# Minibinder variants against a GCN5-related N-acetyltransferase

The starting design was a 93-residue helical minibinder, modelled against a GCN5-related N-acetyltransferase from Alphaproteobacteria.

Target sequence: MEERASLETRWLDLTRRQMPEAAAERGWPIRFDHCFQRVLLDNAVRGVWYDAITGRPAYRHAPADILVTAIELGEAALAGRADISDLNRRSLTWRGKRGPSA

Starting binder: EEFRPIRLSEEKARAFLKSLKGRPGDEYEDSFIRWVREGKLTLEYIRHIFIVYDEPFYKNAIRLAKKNGIPPEVIRLFRKLLREYREWKRRNQ

Co-folded model of the target and the binder:
Amino acid sequence: MEERASLETRWLDLTRRQMPEAAAERGWPIRFDHCFQRVLLDNAVRGVWYDAITGRPAYRHAPADILVTAIELGEAALAGRADISDLNRRSLTWRGKRGPSA
Amino acid sequence: EEFRPIRLSEEKARAFLKSLKGRPGDEYEDSFIRWVREGKLTLEYIRHIFIVYDEPFYKNAIRLAKKNGIPPEVIRLFRKLLREYREWKRRNQ
Repeated sequence: MEERASLETRWLDLTRRQMPEAAAERGWPIRFDHCFQRVLLDNAVRGVWYDAITGRPAYRHAPADILVTAIELGEAALAGRADISDLNRRSLTWRGKRGPSA
Repeated sequence: EEFRPIRLSEEKARAFLKSLKGRPGDEYEDSFIRWVREGKLTLEYIRHIFIVYDEPFYKNAIRLAKKNGIPPEVIRLFRKLLREYREWKRRNQ
């Protein structure tokens, strides 16, 4: 299992740099770090993440398997193996909202 | 207009966000303040942060935005989000 500090560093780089850069280049329906953090954590817990993760900040308190799953989803989205629009729609559906995507 | 930086002091932003007392575990405050400090805050950014909330949140956000002197265009955005939420909820009953 990867060290916790390394996972947290990967998470922040993924959600604050890699995914926002990809979003700008690829025209994704969400583009901002907070949006990616919401979408990935929600999908990792398959619901609204704050119902499953009680501590703050979430990435420091999420169980390791949840954080790993969230990171893997983000990496899959970057690789084109996961549909960021679909992940966003699922997140918003769990929260009782329809997202800003077209 | 929605891509133009909004004039908002960090002091007013912090006061507004503190008064909102978002849901447990919501972490938008750091991002919001970072964007204010860097002169990057826009209506588009605010919309993406806050689109995930519900009617009680938007009603409270409008009241607190007025109290804290938040620019009128942001208050109008919260009113738009409230209308969108009500319409979405009605269609998905």

Binder helix 2 lay against target Phe32, Asp33 and His34, while helix 3 also covered target Phe32 and paired with target Arg31. The loop before helix 2 reached target Tyr50, Pro57 and Ala58. Helix 5 and the loop after helix 3 met the segment around target Lys97.

All structures and binding outcomes here came from computation, and none was measured. Residues belong to the binder unless marked as the target's.

## 1. Tyr28 to Glu

This mutation was predicted to be harmful. In helix 2, Tyr28 had rested against target His34, and the variant could not be placed reliably. A flexible carboxylate was probably a poor substitute for the ring.

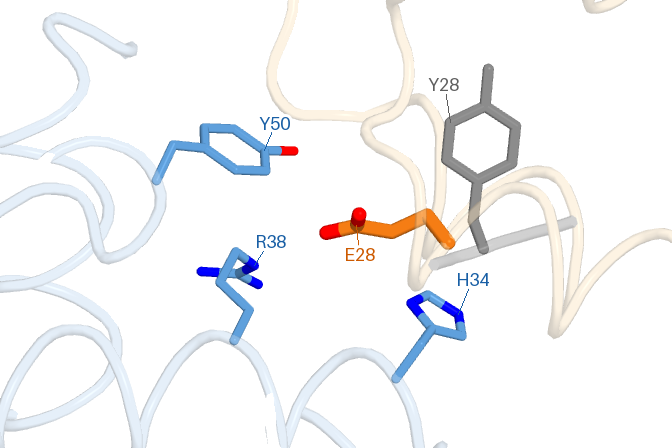
Tyr28 to Glu near target His34, Arg38 and Tyr50, with the old side chain gray, the new one orange and target residues blue. These views use one predicted model apiece and draw its polar contacts as dashes; some don't hold up in repeat predictions, and the text doesn't count them.

## 2. Ser31 to Tyr

Predicted affinity decreased with tyrosine at this helix 2 position. Serine had hydrogen-bonded to target Asp33. No dependable binding arrangement emerged, perhaps because the ring needed more room than the site offered.

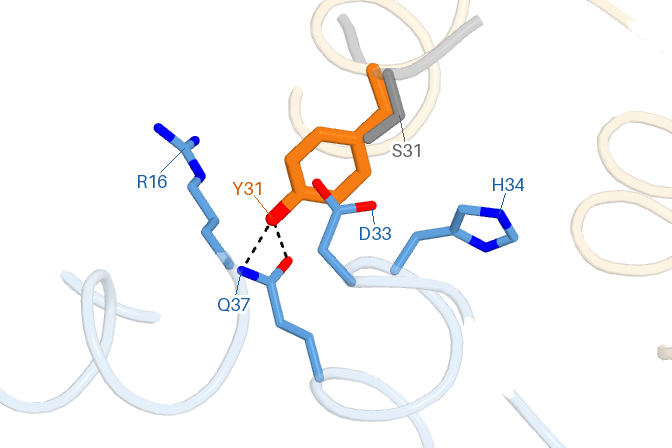
Ser31 to Tyr beside target Arg16, Asp33, His34 and Gln37.

## 3. Tyr28 to Phe and Tyr53 to Phe

Together, these mutations were predicted to destabilize the complex. Tyr28 had touched target His34, and loop residue Tyr53 had bonded through its backbone to target Lys97. Neither contact obviously needed the deleted hydroxyls, and the variant's placement was uncertain, so the cause remained open.

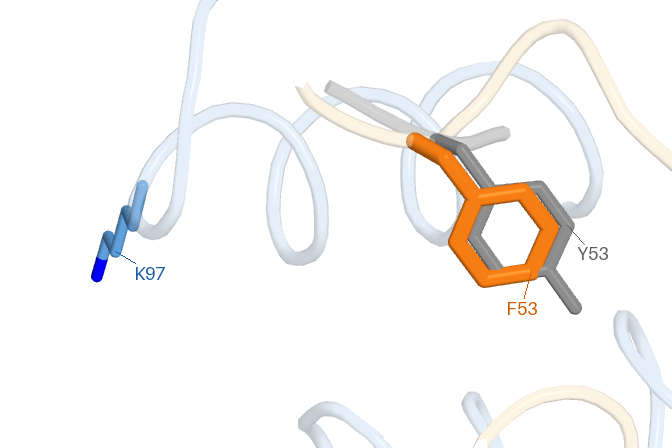
Tyr53 to Phe beside target Lys97.

## 4. Gly25 to Glu and Arg47 to Lys

The pair was predicted to be harmless but no better, so the start remained the running best. Loop residue Gly25 had grazed target Trp49, Tyr50 and Arg56, whereas glutamate found no steady partner. In helix 3, lysine brushed target Pro100 as arginine had. Asp26 gained contacts with target Pro57 and Ala58, without net benefit.

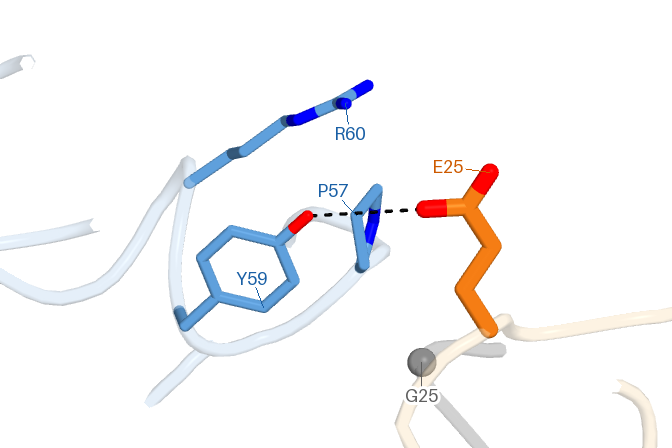
Gly25 to Glu near target Pro57, Tyr59 and Arg60, with the old binder overlaid on the new pose.

## 5. Glu44 to Trp

The modelled interaction got weaker with tryptophan. From helix 3, Glu44 had formed a salt bridge with target Arg31 and leaned on target Phe32. The variant had no well-defined position, and either lost charge or added bulk could have been responsible.

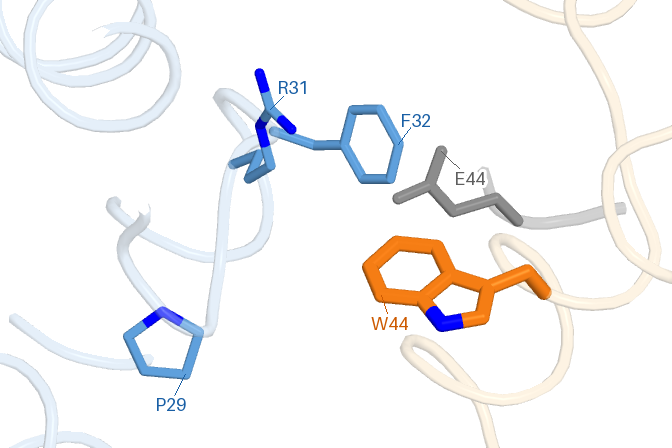
Glu44 to Trp near target Pro29, Arg31 and Phe32.

## 6. Glu44 to Asp

Aspartate left predicted affinity about the same and was not kept. It preserved the bridge to target Arg31 and the contact with target Phe32, although Val52 lost touch with target Arg95. The site apparently accepted an acid of either length.

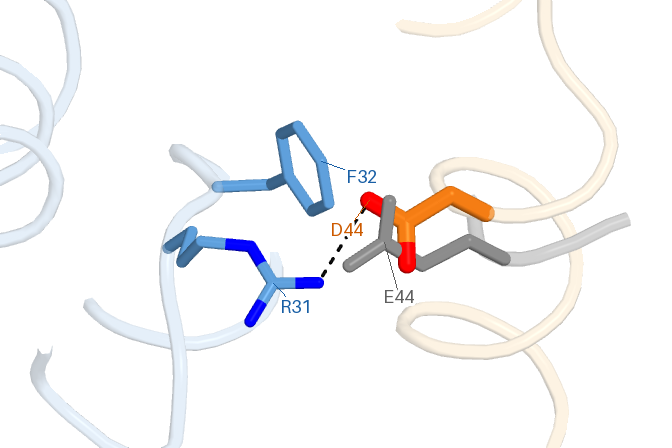
Glu44 to Asp beside target Arg31 and Phe32.

## 7. Glu44 to Gln

Glutamine was predicted to destabilize the complex, and the variant could not be positioned with confidence. This amide is about the size of glutamate but neutral, which suggested that the charge facing target Arg31 mattered more than shape.

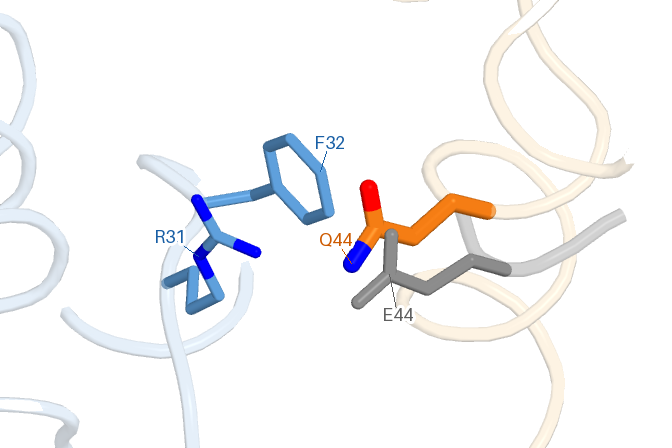
Glu44 to Gln beside target Arg31 and Phe32.

## 8. Glu27 to Asp

Predicted affinity increased, and this variant became the running best. The shorter loop residue kept its hydrogen bond to the backbone of target Ala58, but nestled against target Trp49 instead of target Pro57 and Ala58.

Nearby, Pro24 replaced Arg23 in packing against target Tyr50, the Gly25 backbone bonded to target Arg56, and Asp26 met target Arg38. Removing one methylene seemed to seat the whole loop better.

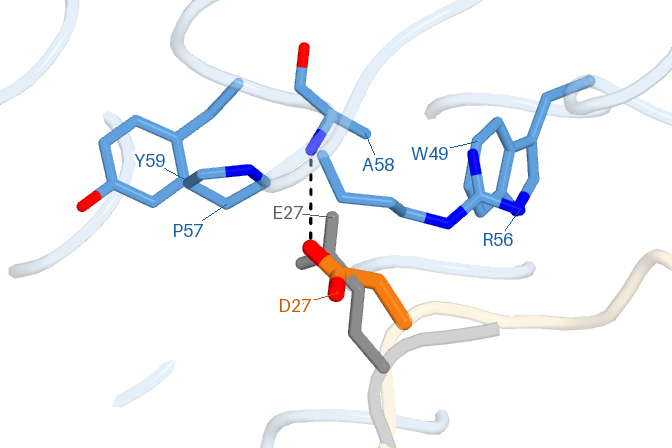
Glu27 to Asp among target Trp49, Arg56, Pro57 and Ala58.

## 9. Asp27 to Asn

Against the new running best, asparagine was predicted to be harmful. No trustworthy pose showed what became of the contacts with target Trp49 and Ala58. A neutral amide may have accepted the hydrogen bond from the target backbone less well than a carboxylate.

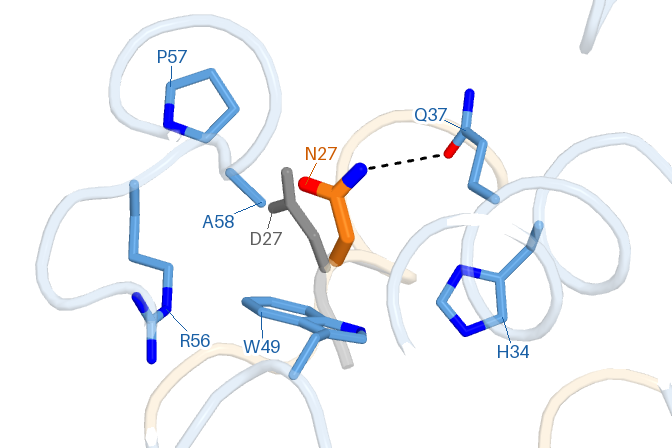
Asp27 to Asn near target Trp49, Arg56, Pro57 and Ala58.

## 10. Asp27 to Trp

With tryptophan here, the modelled interaction got weaker. Unlike aspartate, it made no lasting target contact. Gly25 lost its bond to target Arg56, and Asp26 let go of target Arg38 and Trp49. The large ring probably unseated the loop, outweighing new contacts made by Arg34 and Tyr45.

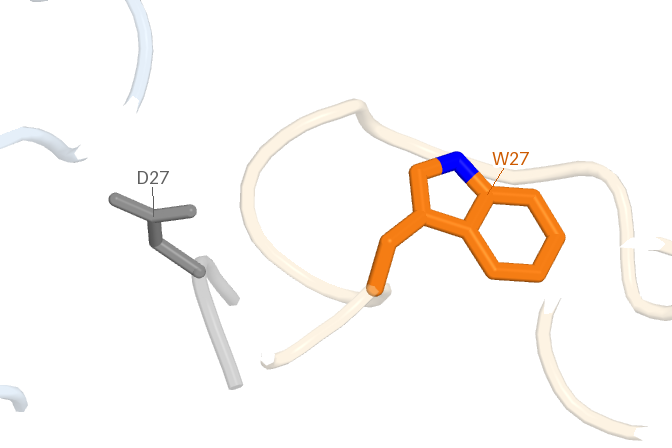
Asp27 to Trp, with the old binder overlaid on the new pose and no target residue near enough to draw.

## 11. Asp26 to Glu

Predicted affinity decreased sharply. Loop residue Asp26 had lain against target Arg38, hydrogen-bonded to target Trp49 and formed a salt bridge with target Arg95. Glutamate kept the charge yet gave no reliable pose, suggesting that this site needed the carboxylate at a precise distance from the backbone.

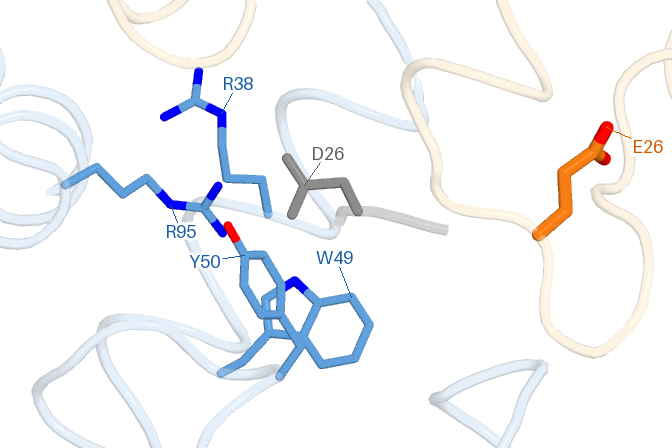
Asp26 to Glu, overlaid on the earlier pose, with target Arg38, Trp49, Tyr50 and Arg95.

## 12. Tyr85 to Ala

Trimming this helix 5 side chain was predicted to destabilize the complex. Tyr85 had lain against target Lys97, and the variant's placement was unclear. Aromatic rings can cradle a lysine side chain, which alanine was probably too small to reach.

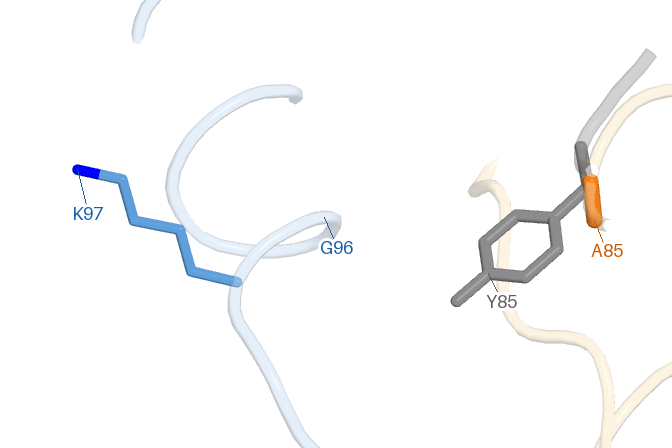
Tyr85 to Ala beside target Gly96 and Lys97.

## 13. Glu44 to Asn

Asparagine weakened the modelled interaction. The salt bridge to target Arg31 disappeared and target Phe32 was only grazed, although Arg34, Tyr45 and Ile51 gained contacts. Since similarly sized aspartate had been tolerated in step 6, lost charge was again the likely cause.

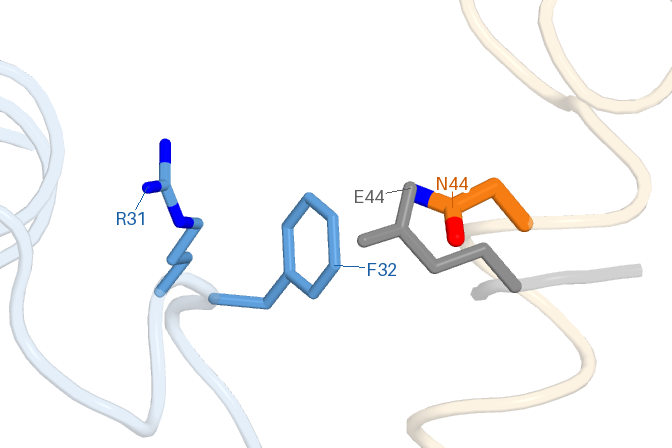
Glu44 to Asn beside target Arg31 and Phe32.

## 14. Pro24 to Ile

This loop mutation was predicted to be very harmful. Pro24 had sat against target Tyr50, and the variant found no convincing placement. Isoleucine is also nonpolar, so proline's ring shape or its restraint on the backbone may have been what counted.

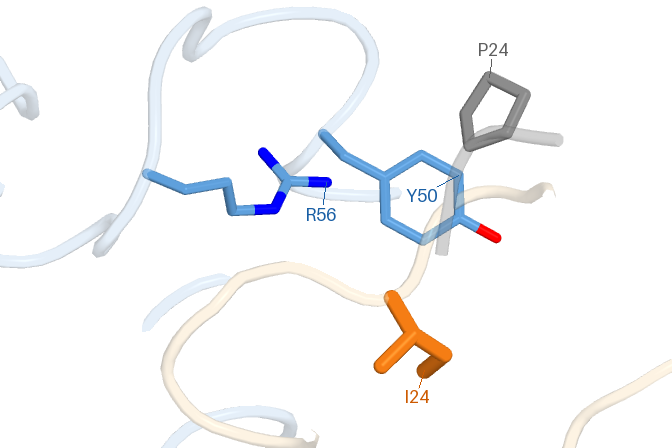
Pro24 to Ile, overlaid on the earlier pose, with target Tyr50 and Arg56.

## 15. Arg47 to Val

Valine was predicted to be helpful and was carried forward. Arg47 had only skimmed target Ser101 from helix 3, and valine had no steady target partner, so direct contacts did not explain the gain.

The effect may have been indirect. Asp26 moved from target Arg38 to target Tyr50, Arg34 leaned on target Arg16, and Trp35 took over from Ser31 in bonding to target Asp33. Tyr45 lost contact with target His34.

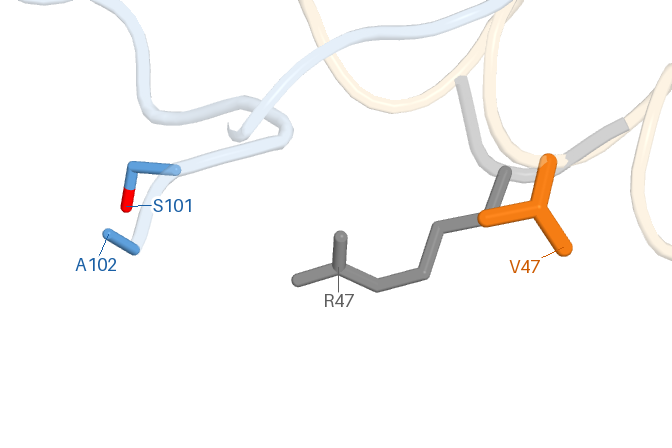
Arg47 to Val near target Ser101 and Ala102.

## 16. Phe3 to Glu and Tyr53 to Glu

The modelled interaction got much stronger, and both loop mutations entered the running best. Phe3 had brushed target Arg31, while Glu3 had no consistent contact. Tyr53 by now only grazed target Lys97, whereas Glu53 bonded to it through the binder backbone. Ser31 gained contact with target His34, while His48 and Leu81 each lost a contact.

Added negative charge may have suited this arginine- and lysine-rich surface, but neither glutamate formed a steady salt bridge, and neither could be credited alone.

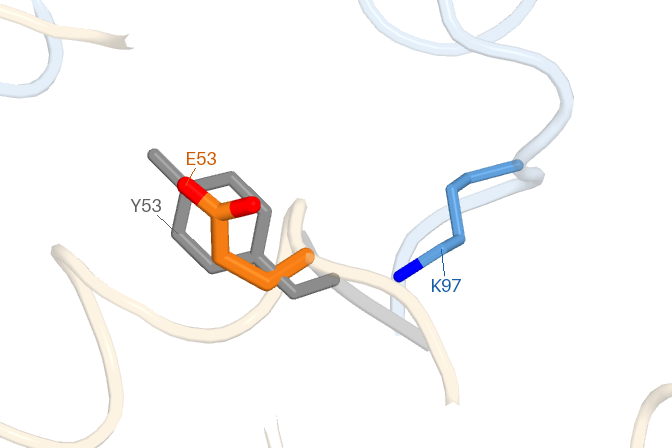
Tyr53 to Glu beside target Lys97.

## 17. Glu44 to Leu and Val52 to Gly

This pair was predicted to destabilize the complex severely. Leucine still touched target Phe32 but could not pair with target Arg31, which Glu3 picked up instead. In the loop, glycine kept valine's backbone bond to target Lys97 but lost its packing against target Arg38, and Glu53 lost its own backbone bond. Both the missing charge and a looser loop may have contributed.

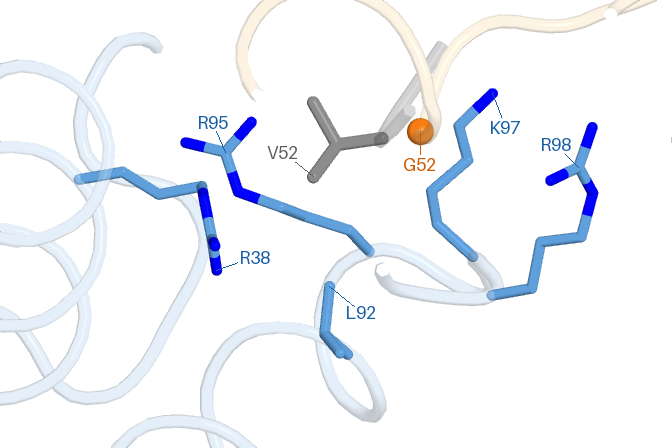
Val52 to Gly among target Arg38, Leu92, Arg95 and Lys97.

## 18. Tyr45 to Phe

Removing this helix 3 hydroxyl greatly decreased predicted affinity. The ring stayed on target Phe32 and also reached target His34, but the hydrogen bond to target Asp33 was gone. Among other shifts, Asp26 left target His34 and Tyr50, and Asp30 lost its salt bridge with target Arg16. The hydroxyl probably helped align the interface, a role that Ser31's renewed bond to target Asp33 did not fill.

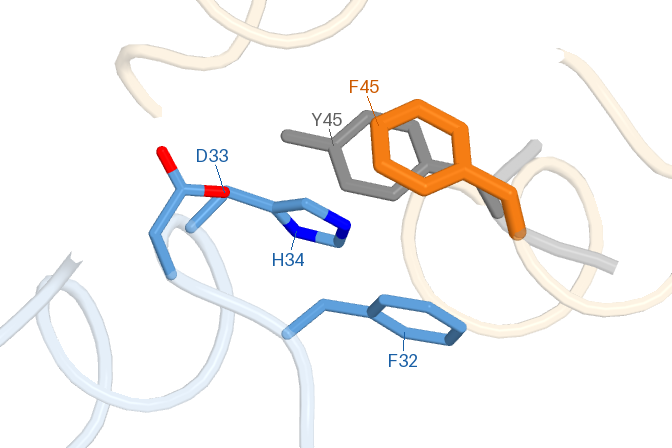
Tyr45 to Phe beside target Phe32, Asp33 and His34.

## The best design and what the predictions favored

The step 16 variant ranked highest, with predicted affinity far above the start. It carried Phe3 to Glu, Glu27 to Asp, Arg47 to Val and Tyr53 to Glu.

Final binder: EEERPIRLSEEKARAFLKSLKGRPGDDYEDSFIRWVREGKLTLEYIVHIFIVEDEPFYKNAIRLAKKNGIPPEVIRLFRKLLREYREWKRRNQ

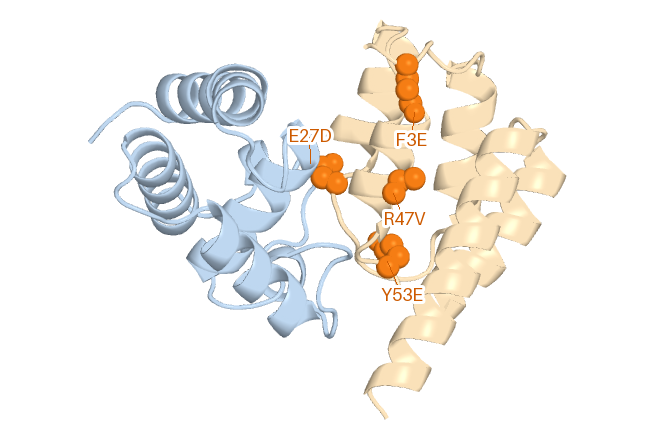
The final complex, with the target pale blue, the binder pale orange and side chains that differ from the start as orange spheres.

The predictions favored a closely fitted loop with proline at 24 and short acids at 26 and 27, facing target Trp49, Tyr50, Ala58 and Arg95. Position 44 needed an acid, glutamate or aspartate, opposite target Arg31. Tyrosine was preferred at 28 against target His34, at 85 against target Lys97, and at 45, where it both covered target Phe32 and bonded to target Asp33. Valine at 47 was favored, as were glutamates at 3 and 53 taken together.

The changes to avoid, by these predictions, were bulky rings at 27 or 31, neutral replacements at 27 or 44, and possibly glycine at 52. Even conservative swaps, lengthening Asp26 or removing the Tyr45 hydroxyl, carried large predicted costs.